# Side-chain changes in a minibinder for a TetR/AcrR family regulator

The target is a TetR/AcrR family transcriptional regulator from Rhizobiaceae.

Target sequence: MDGSANNPATGKSARPRGRPKVSSDEDKRAQIVDAARKIFVEYGYAGTTTALVARVCNVSKQTLYKLFTSKEDLFTAVVIAHRKMMLDLPRPEEENLSISEVLQAIFMTDIDEAEDDERAAFIQLVMRESGQFPELREVLHNEGMIKSRQMLADWLSSQQERGRLSIDDTESGARMLMDMIFGGMGPPEGRSKAWPDRQARRLHLQRCLTIFARGVGAK

Starting minibinder sequence: SQEEIDRWFERALEDAYRRYRRLLRRARDGEISASDARYLFRSRLYQILWRYASLLDPARARQ

In silico complex, binder last:
């Protein structure tokens, strides 16, 4: 319970004045993007303005404009951030995890229900409004799915160059992974079979990733 | 063609929303949780997006 009105380290007084500029710009951008995502979900694409985002984030409109030149630019940044919530790429350059463990981290097979619901809310909004705002669909296509597959193929190539797996076509491997994770996870269209619950889906995803890792000779 | 792929996308999306409305009714009736209904719908939306992206990707045409 150290979050009252003061957060000094031991021996330091709390005297707010200016804020550090150098290392905080990327943090500020990330905070604005996260706030914008929530605002887009609550107010819709049409109901969101850069002025509203600036007000919620407690920044000037000029400060916001320096980071994002338009509502479309801000929306694109939100889509990029959402992609990272679905596929955790790129990976840290140095990590001490097996291929199977990294794959599970990439596909985030162990996220909690609240985080998953936030992802659902955003994609539902965008798909609902994609007919009226075709730019939303193109951003999802280009910065979402195409980029995700490309980054996954690049990761596979990098691991193969390190001798940690062997696959003769990394683009095909990335497509195979995407098909297993995003394809056919529910009942076929037109049928009302029972859908797997979250736990059953998590177990299925883990099986897919384990089988893939063994299939490519993961070390 | 691009036109055929776009028509497929639009029809798939309409069908997904129709099915989602049925899932929401089942959730209100207590047959499934609201969270599971959203999960199933989200999964279908990503499946549609992934399939659309795969159909538009010219790099795959040679394989």
């Amino acid at each position: 319970m150290d979050g009252s009105a003061n957060n000094p380290a031991t021996g330091k007084s709390a005297r707010p004045r200016g804020r550090p500029k150098v290392s905080s710009d990327e943090d500020k951008r990330a905070q604005i993007v996260d706030a914008a995502r929530k605002i887009f979900v609550e107010y819709g694409y049409a109901g969101t303005t850069t002025a509203l985002v600036a007000r919620v984030c407690n920044v000037s409109k000029q400060t916001l404009y320096k980071l994002f030149t338009s509502k479309e630019d801000l929306f694109t940044a939100v889509v990029i951030a959402h992609r990272k919530m679905m596929l955790d790429l790129p990976r840290p350059e140095e990590e001490n995890l097996s291929i199977s463990e990294v794959l599970q981290a990439i596909f985030m097979t162990d996220i909690d229900e609240a985080e998953d619901d936030e992802r659902a809310a955003f994609i539902q909004l965008v798909m609902r409004e994609s007919g009226q705002f075709p730019e939303l669909r193109e951003v999802l296509h280009n910065e979402g799915m195409i980029k995700s597959r490309q980054m996954l193929a690049d990761w596979l190539s990098s691991q193969q160059e390190r001798g940690r797996l062997s696959i003769d076509d990394t683009e095909s491997g990335a497509r195979m992974l995407m098909d297993m994770i995003f394809g056919g996870m529910g009942p076929p269209e037109g049928r009302s079979k029972a859908w797997p619950d979250r736990q059953a889906r998590r177990l299925h995803l883990q099986r897919c990733l384990t089988i893939f890792a063994r299939g490519v000779g993961a070390k | 063609s691009q036109e055929e792929i776009d028509r497929w996308f639009e029809r798939a999306l309409e069908d997904a929303y129709r099915r989602y409305r049925r899932l929401l009714r089942r959730a209100r009736d207590g047959e499934i949780s609201a969270s599971d209904a959203r999960y199933l719908f989200r999964s279908r939306l990503y499946q549609i997006l992934w399939r659309y992206a795969s159909l538009l990707d010219p790099a795959r045409a040679r394989q």

Every structure and effect described here comes from a structure prediction model, and binding was never measured.

## Helix 2 and the target's Trp195 loop

Leu40Gln is inferior by the score to the starting design, which serves as the running best. Leu40, on the binder's second helix, rests against Trp195 in a target loop. With glutamine there, the model cannot place the binder reliably, so the new contacts are unknown. A polar amide is plausibly a poorer partner than leucine for the tryptophan ring.

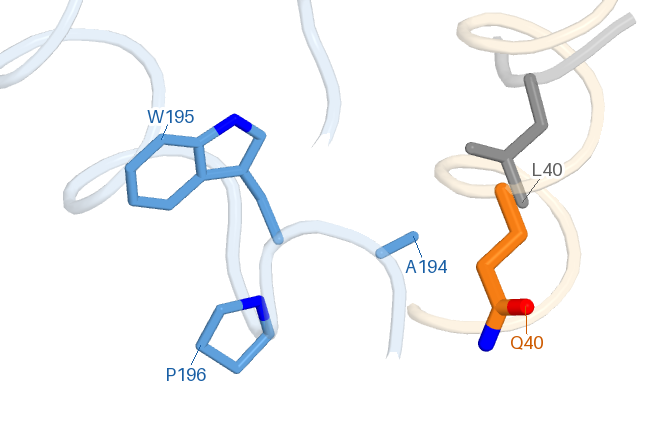
Leu40Gln beside target Ala194, Trp195 and Pro196, with the old side chain in gray, the new one in orange and target residues in blue. Throughout, dashed lines are the polar contacts of just the one model drawn; the description keeps to bonds found in a majority of the models.

Glu10Asp + Leu40Gln gives a large predicted loss. Glu10, on helix 1, only grazes target Arg137 in the starting design, and the variant's position on the target is again uncertain. Since Leu40Gln alone costs less, shortening the acid at position 10 seems to add to the damage, though such a faint contact hardly explains why.

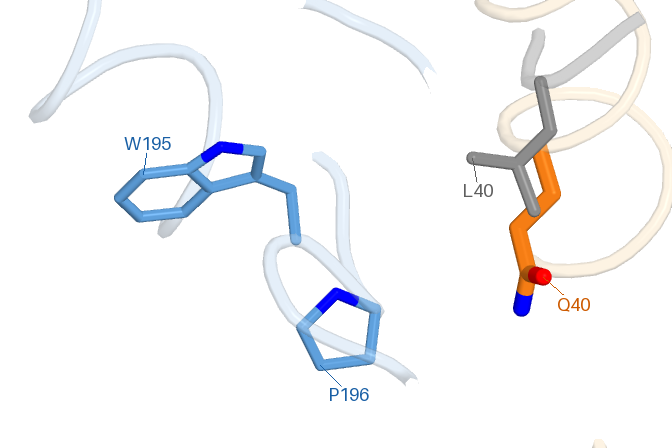
Leu40Gln in the double variant, near target Trp195 and Pro196.

## The middle of helix 2

Tyr46Gln + Asp57Ser is predicted to bind more weakly. Binder Tyr46 lies among target Met86, Ile123, Met145 and Phe182 and forms a hydrogen bond with His82, while binder Asp57 makes salt bridges to target Arg149 and Arg175. The variant gives up both an aromatic ring in a greasy pocket and a well-paired charge. No dependable complex emerges, and either change could be responsible.

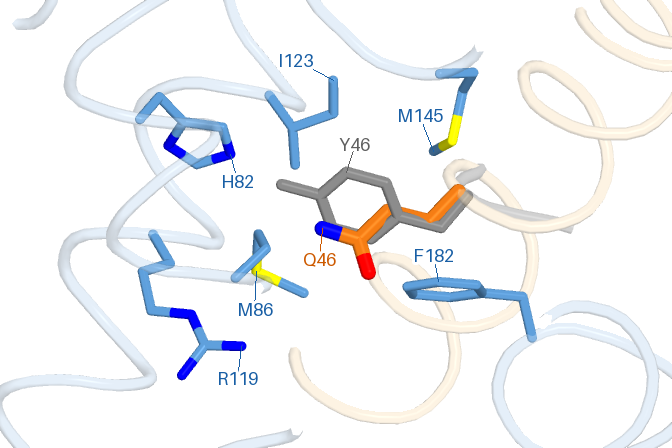
Tyr46Gln, overlaid on the earlier design's pose, with target His82, Met86, Ile123, Met145 and Phe182.

Tyr46His + Ala53Phe is far inferior by the score, and its placement is unresolved. Histidine keeps a ring at position 46 but, like glutamine, is smaller and more polar than tyrosine. Binder Ala53 sits against target Met145 and Ile146, where phenylalanine may not fit. Both Tyr46 replacements are consistent with a pocket that prefers a large aromatic, although neither is tested alone.

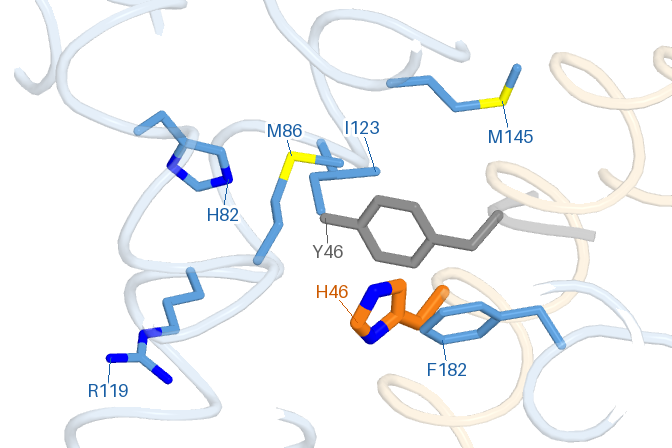
Tyr46His among target His82, Met86, Ile123, Met145 and Phe182.

Gln47Glu is predicted to boost binding and becomes the running best. Binder Gln47 touches target Gly183, whereas the glutamate lies against Phe182 and Gly184. Binder Asp36 also gains contact with target Arg198. The two side chains are nearly the same shape, so charge is the likely difference. Target Arg201 is close by and may favor an acid, although no salt bridge to it appears in this variant.

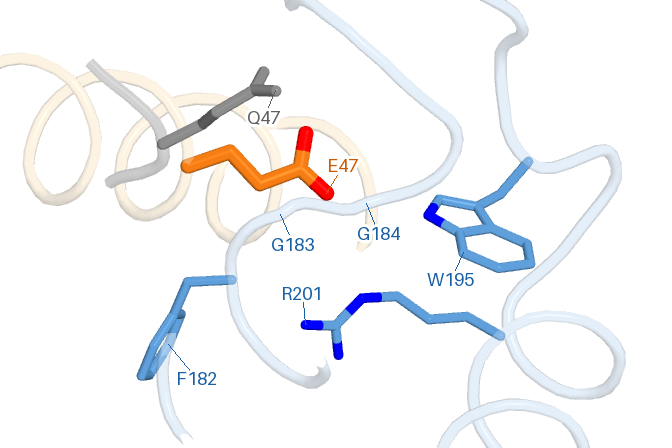
Gln47Glu with target Phe182, Gly183, Gly184, Trp195 and Arg201.

## Helix 2 near target Asp116 and Arg201

Arg42Phe + Ser54Pro is predicted to diminish binding sharply relative to the Gln47Glu design. Binder Arg42 uses both parts of its side chain: the charged tip pairs with target Asp116, and the long stem can lie along Arg119, Ala120 and Ile123. Phenylalanine cannot form that salt bridge. Binder Ser54 only brushes target Arg175, but proline lacks the backbone NH that a helix needs and may kink helix 2. The model finds no clear binding position, and the two effects cannot be separated.

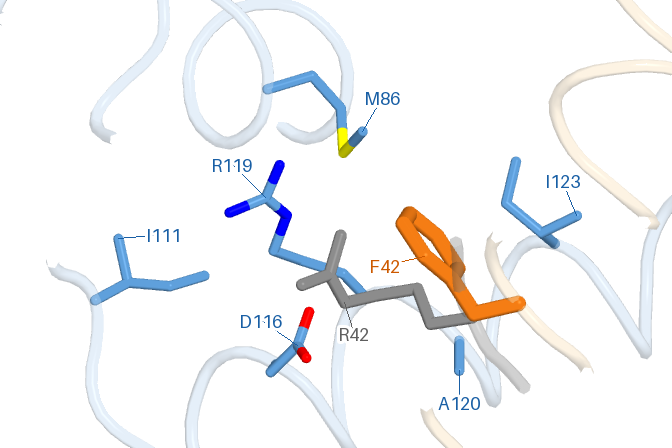
Arg42Phe with target Asp116, Arg119, Ala120 and Ile123.

Tyr39Asp brings a large predicted loss. Binder Tyr39 leans on target Arg198 and Arg201 and forms a hydrogen bond with the latter. An acid might seem a natural partner for arginines, yet the variant cannot be docked with any certainty. Arginine also offers a flat surface for an aromatic ring, and the short aspartate probably supplies neither the area nor the reach of tyrosine.

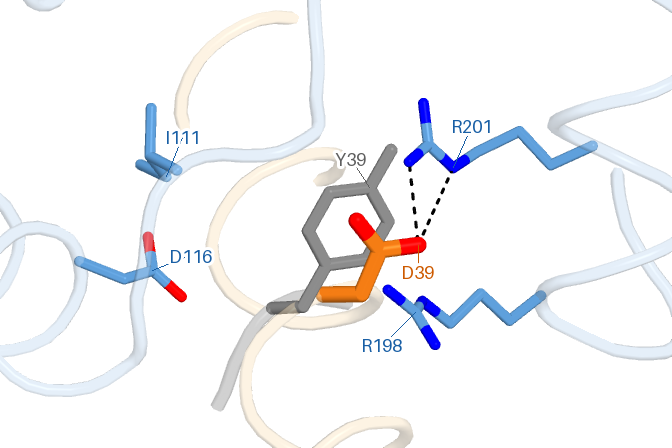
Tyr39Asp with target Asp116, Arg198 and Arg201.

Asp15Ala + Ser43Trp is predicted to bind more tightly, and both mutations join Gln47Glu in the running best. Binder Ser43 touches only target Arg201, while tryptophan keeps that contact and extends to Ile181 and Phe182. On helix 1, Asp15 skims the target loop from Pro188 to Gly190, and alanine makes no lasting contact. The contact between binder Asp36 and target Arg198 disappears. Covering more hydrophobic surface is an attractive explanation, but alanine also favors helices, and the gain belongs to the pair.

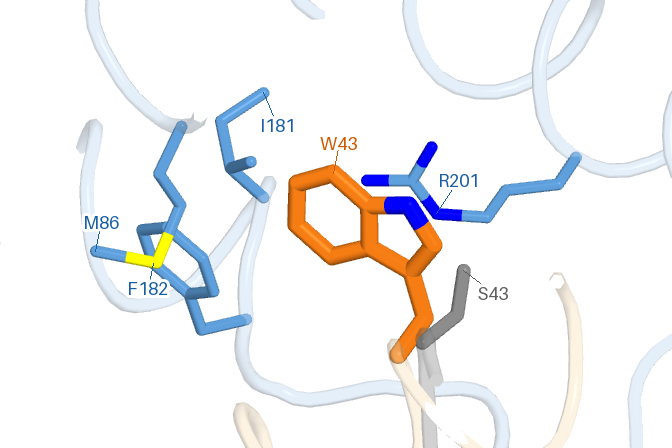
Ser43Trp with target Met86, Ile181, Phe182 and Arg201.

## Helix 1 and the target's Ser192 loop

Arg19Glu + Tyr20Pro is far inferior by the score. Binder Arg19 donates a hydrogen bond to the backbone of target Ser192, and Tyr20 lightly touches target Gln124. Neither replacement keeps a consistent contact. Binder Asp36 regains target Arg198, but binder Phe9 loses Met127. Glutamate cannot stand in as a hydrogen-bond donor, and proline may distort helix 1, which could explain a loss as distant as Phe9.

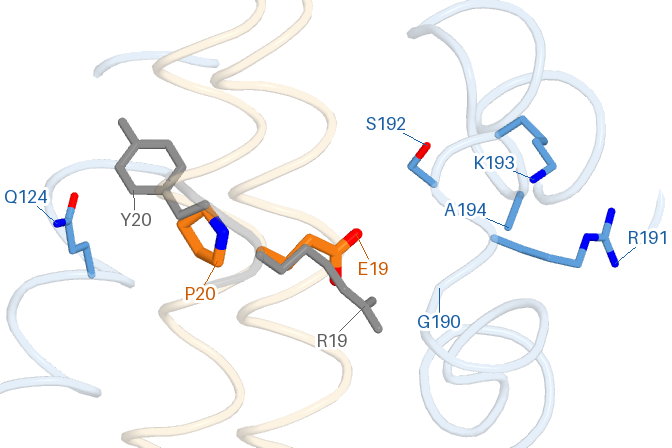
Arg19Glu + Tyr20Pro with target Gln124 and the loop from Gly190 to Ala194.

Arg19Trp + Arg38His is predicted to bind much more weakly, with no trustworthy arrangement of the two chains. Besides the arginine that reaches target Ser192, it removes binder Arg38, which forms a salt bridge with target Asp117. Histidine is shorter and mostly uncharged at neutral pH, making it an unlikely substitute. Both variants lacking Arg19 lose heavily, but each carries another plausible cause.

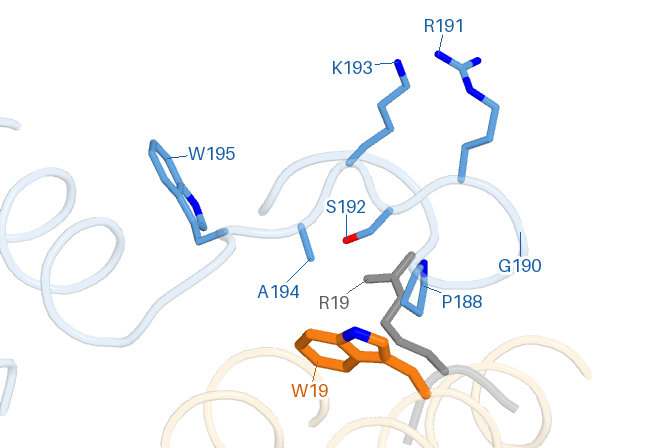
Arg19Trp beside the target loop, including Ser192, Lys193 and Trp195.

## Around target Arg137 and His141

Tyr52Asp is predicted to diminish binding. Binder Tyr52 lies against target Arg137, and aspartate replaces that packing with a salt bridge to Arg137 and a hydrogen bond to His141. Elsewhere, binder Tyr17 engages target Gln124 and binder Ile32 meets Asp197. However, binder Glu10 loses its own salt bridge to Arg137, and binder Arg42 slips off target Ile123. The new acid may simply compete for an arginine that already has partners, while giving up the ring's broad surface. New polar contacts do not guarantee a better design.

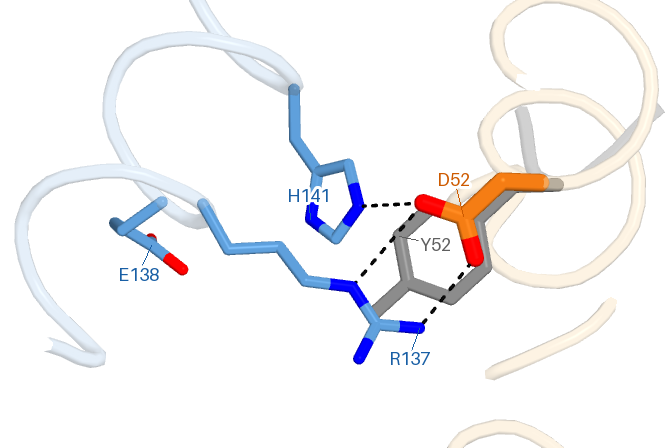
Tyr52Asp with target Arg137, Glu138 and His141.

Asp6Asn + Tyr52Phe produces a large predicted loss, although both mutations look conservative. Asparagine removes the charge that binder Asp6 uses to pair with target Arg137. Phenylalanine keeps the ring beside that same arginine but drops the hydroxyl. The variant's placement is too doubtful to read contacts from, so the charge, the hydroxyl or both may matter.

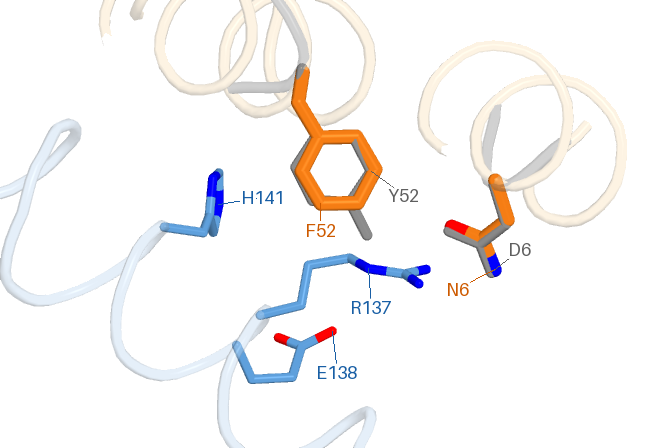
Asp6Asn + Tyr52Phe, overlaid on the earlier design's pose, with target Arg137, Glu138 and His141.

Glu14Ala + Ala53Ser is superior by the score, and both mutations are carried into the running best. Binder position 14 has no persistent target contact before or after. Ala53 by now only grazes target His141, Met145 and Ile146, whereas serine settles against His141 and forms a hydrogen bond with it. Binder Arg60 gains a hydrogen bond to the same histidine. A small hydroxyl group plausibly suits a spot where phenylalanine may have been too bulky, though Glu14Ala could contribute by stabilizing helix 1.

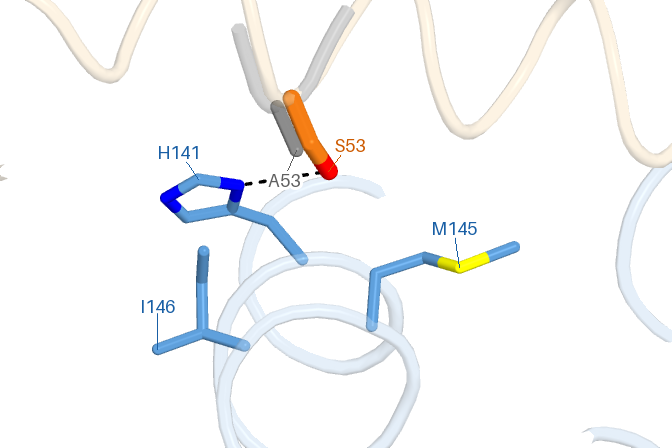
Ala53Ser with target His141, Met145 and Ile146.

## Along the target helix from Gln124 to His141

Leu13Phe + Tyr17Trp is predicted to bind far more weakly than the new running best. Binder Leu13 rests on target Met127, and phenylalanine spreads further, to Gln124 and Arg128. Tryptophan at 17 presses against Gln124, which tyrosine only skims. Yet binder Arg42 loses target Ile123, and binder Arg60 loses its hydrogen bond to His141. The larger rings may wedge helix 1 against the target and shift helix 2, trading local contact for a poorer overall fit.

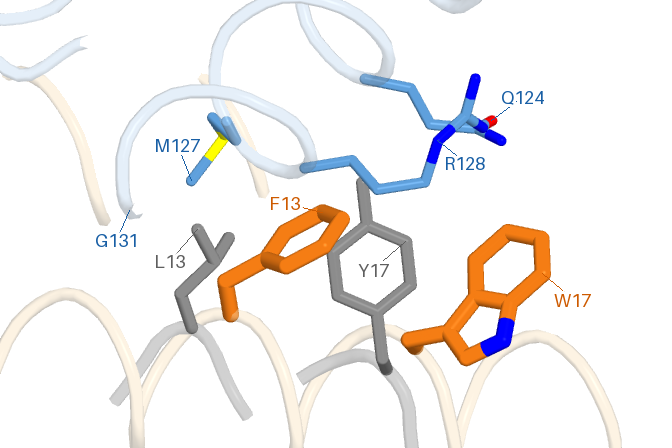
Leu13Phe + Tyr17Trp with target Gln124, Met127, Arg128 and Gly131.

Tyr52Gln gives a large predicted loss. Glutamine scarcely reaches target Arg137, where tyrosine fits closely, and the hydrogen bond from binder Arg60 to target His141 disappears. Together with Tyr52Asp, this suggests that polar side chains cannot replace the ring's packing. The variant containing phenylalanine leaves open whether a ring alone is enough.

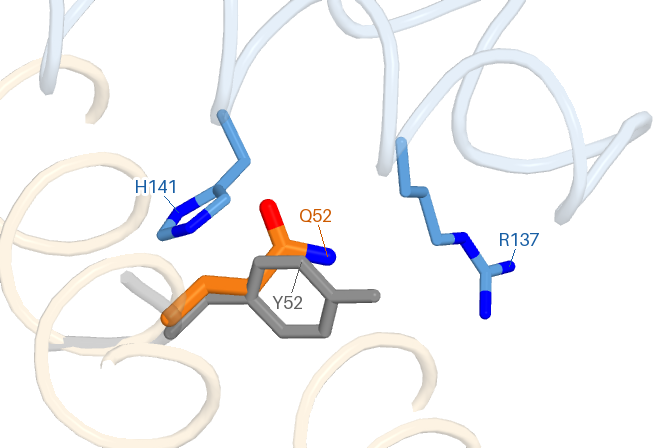
Tyr52Gln with target Arg137 and His141.

Phe9Val + Arg44Ala is far inferior by the score, and the model cannot settle on a complex. Binder Phe9 spans target Met127 and Arg137, a gap that valine is probably too short to fill. Valine also favors helices less. Binder Arg44 has only a glancing contact with target Met185, which makes Phe9Val the likelier cause, but neither mutation is isolated.

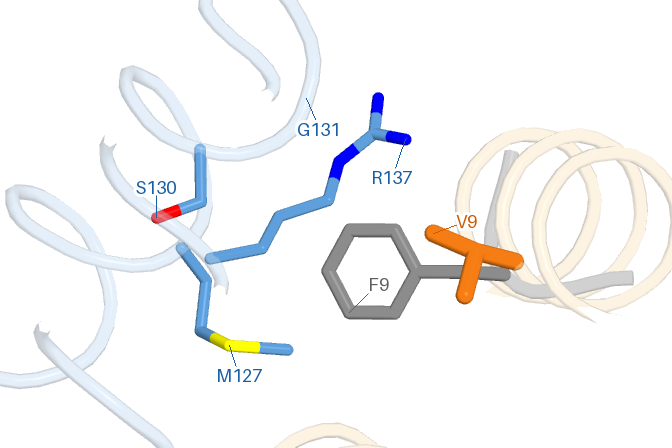
Phe9Val, overlaid on the earlier design's pose, with target Met127, Ser130, Gly131 and Arg137.

Asp6Thr is predicted to bind more weakly and is not kept. The salt bridge from binder Asp6 to target Arg137 gives way to a faint touch from the neutral threonine. This single mutation supports the inference that negative charge matters here, in agreement with the variant containing Asp6Asn.

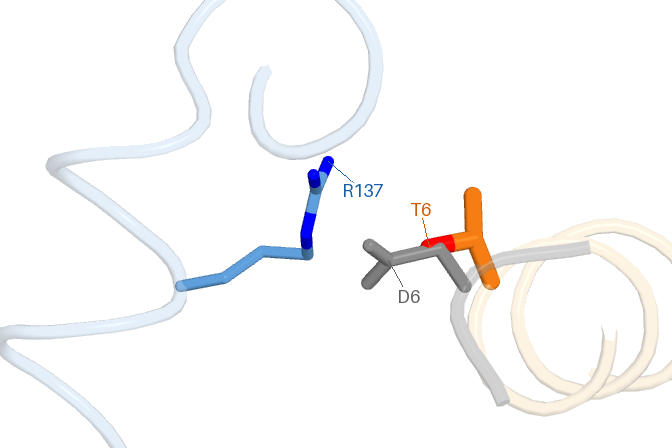
Asp6Thr with target Arg137.

## The complete interface

The overall best design carries Glu14Ala + Asp15Ala + Ser43Trp + Gln47Glu + Ala53Ser. It is far superior to the starting design by the score, and its interface is predicted with confidence.

Final sequence: SQEEIDRWFERALAAAYRRYRRLLRRARDGEISASDARYLFRWRLYEILWRYSSLLDPARARQ

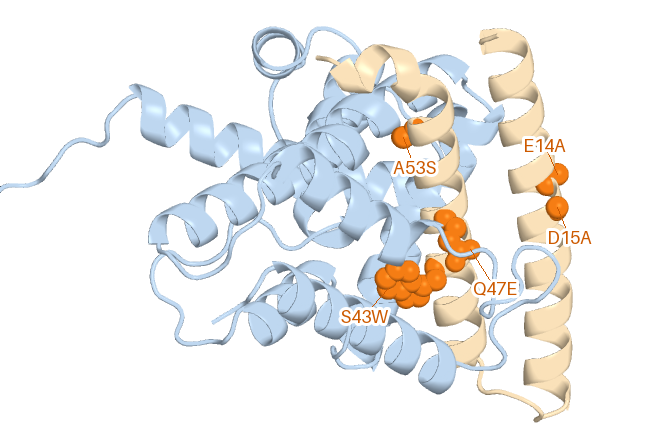
The final complex, with the target in pale blue, the binder in pale orange and side chains that differ from the start as orange spheres.

The predictions favor large hydrophobic side chains along the middle of binder helix 2. Trp43, Tyr46 and Trp50 gather around target Phe182, while Leu45 and Leu49 join Phe9 and Leu13 from helix 1 around target Met127. Trp50, Leu45 and Leu49 are never mutated, so their importance rests on modelled contacts alone.

Around this core, the favored design matches the target's charges. Binder Arg38 and Arg42 meet target Asp117 and Asp116. Binder Asp6 and Glu10 pair with target Arg137, Asp36 with Arg198, Glu47 now with Arg201, and Asp57 with Arg149. Target arginines also appear to want aromatic partners, with binder Tyr39 against Arg198 and Arg201, and Tyr52 against Arg137. Near target His141, the predictions favor a small hydrogen-bonding residue at binder position 53, supported by Arg60.

They most directly disfavor replacing Tyr39 or Tyr52 with smaller polar residues, neutralizing Asp6, and putting glutamine in place of Leu40. The paired mutations further suggest avoiding prolines within the helices, extra bulk at positions 13, 17 and 53, and the removal of Phe9, Tyr46 or the arginines at 19, 38 and 42.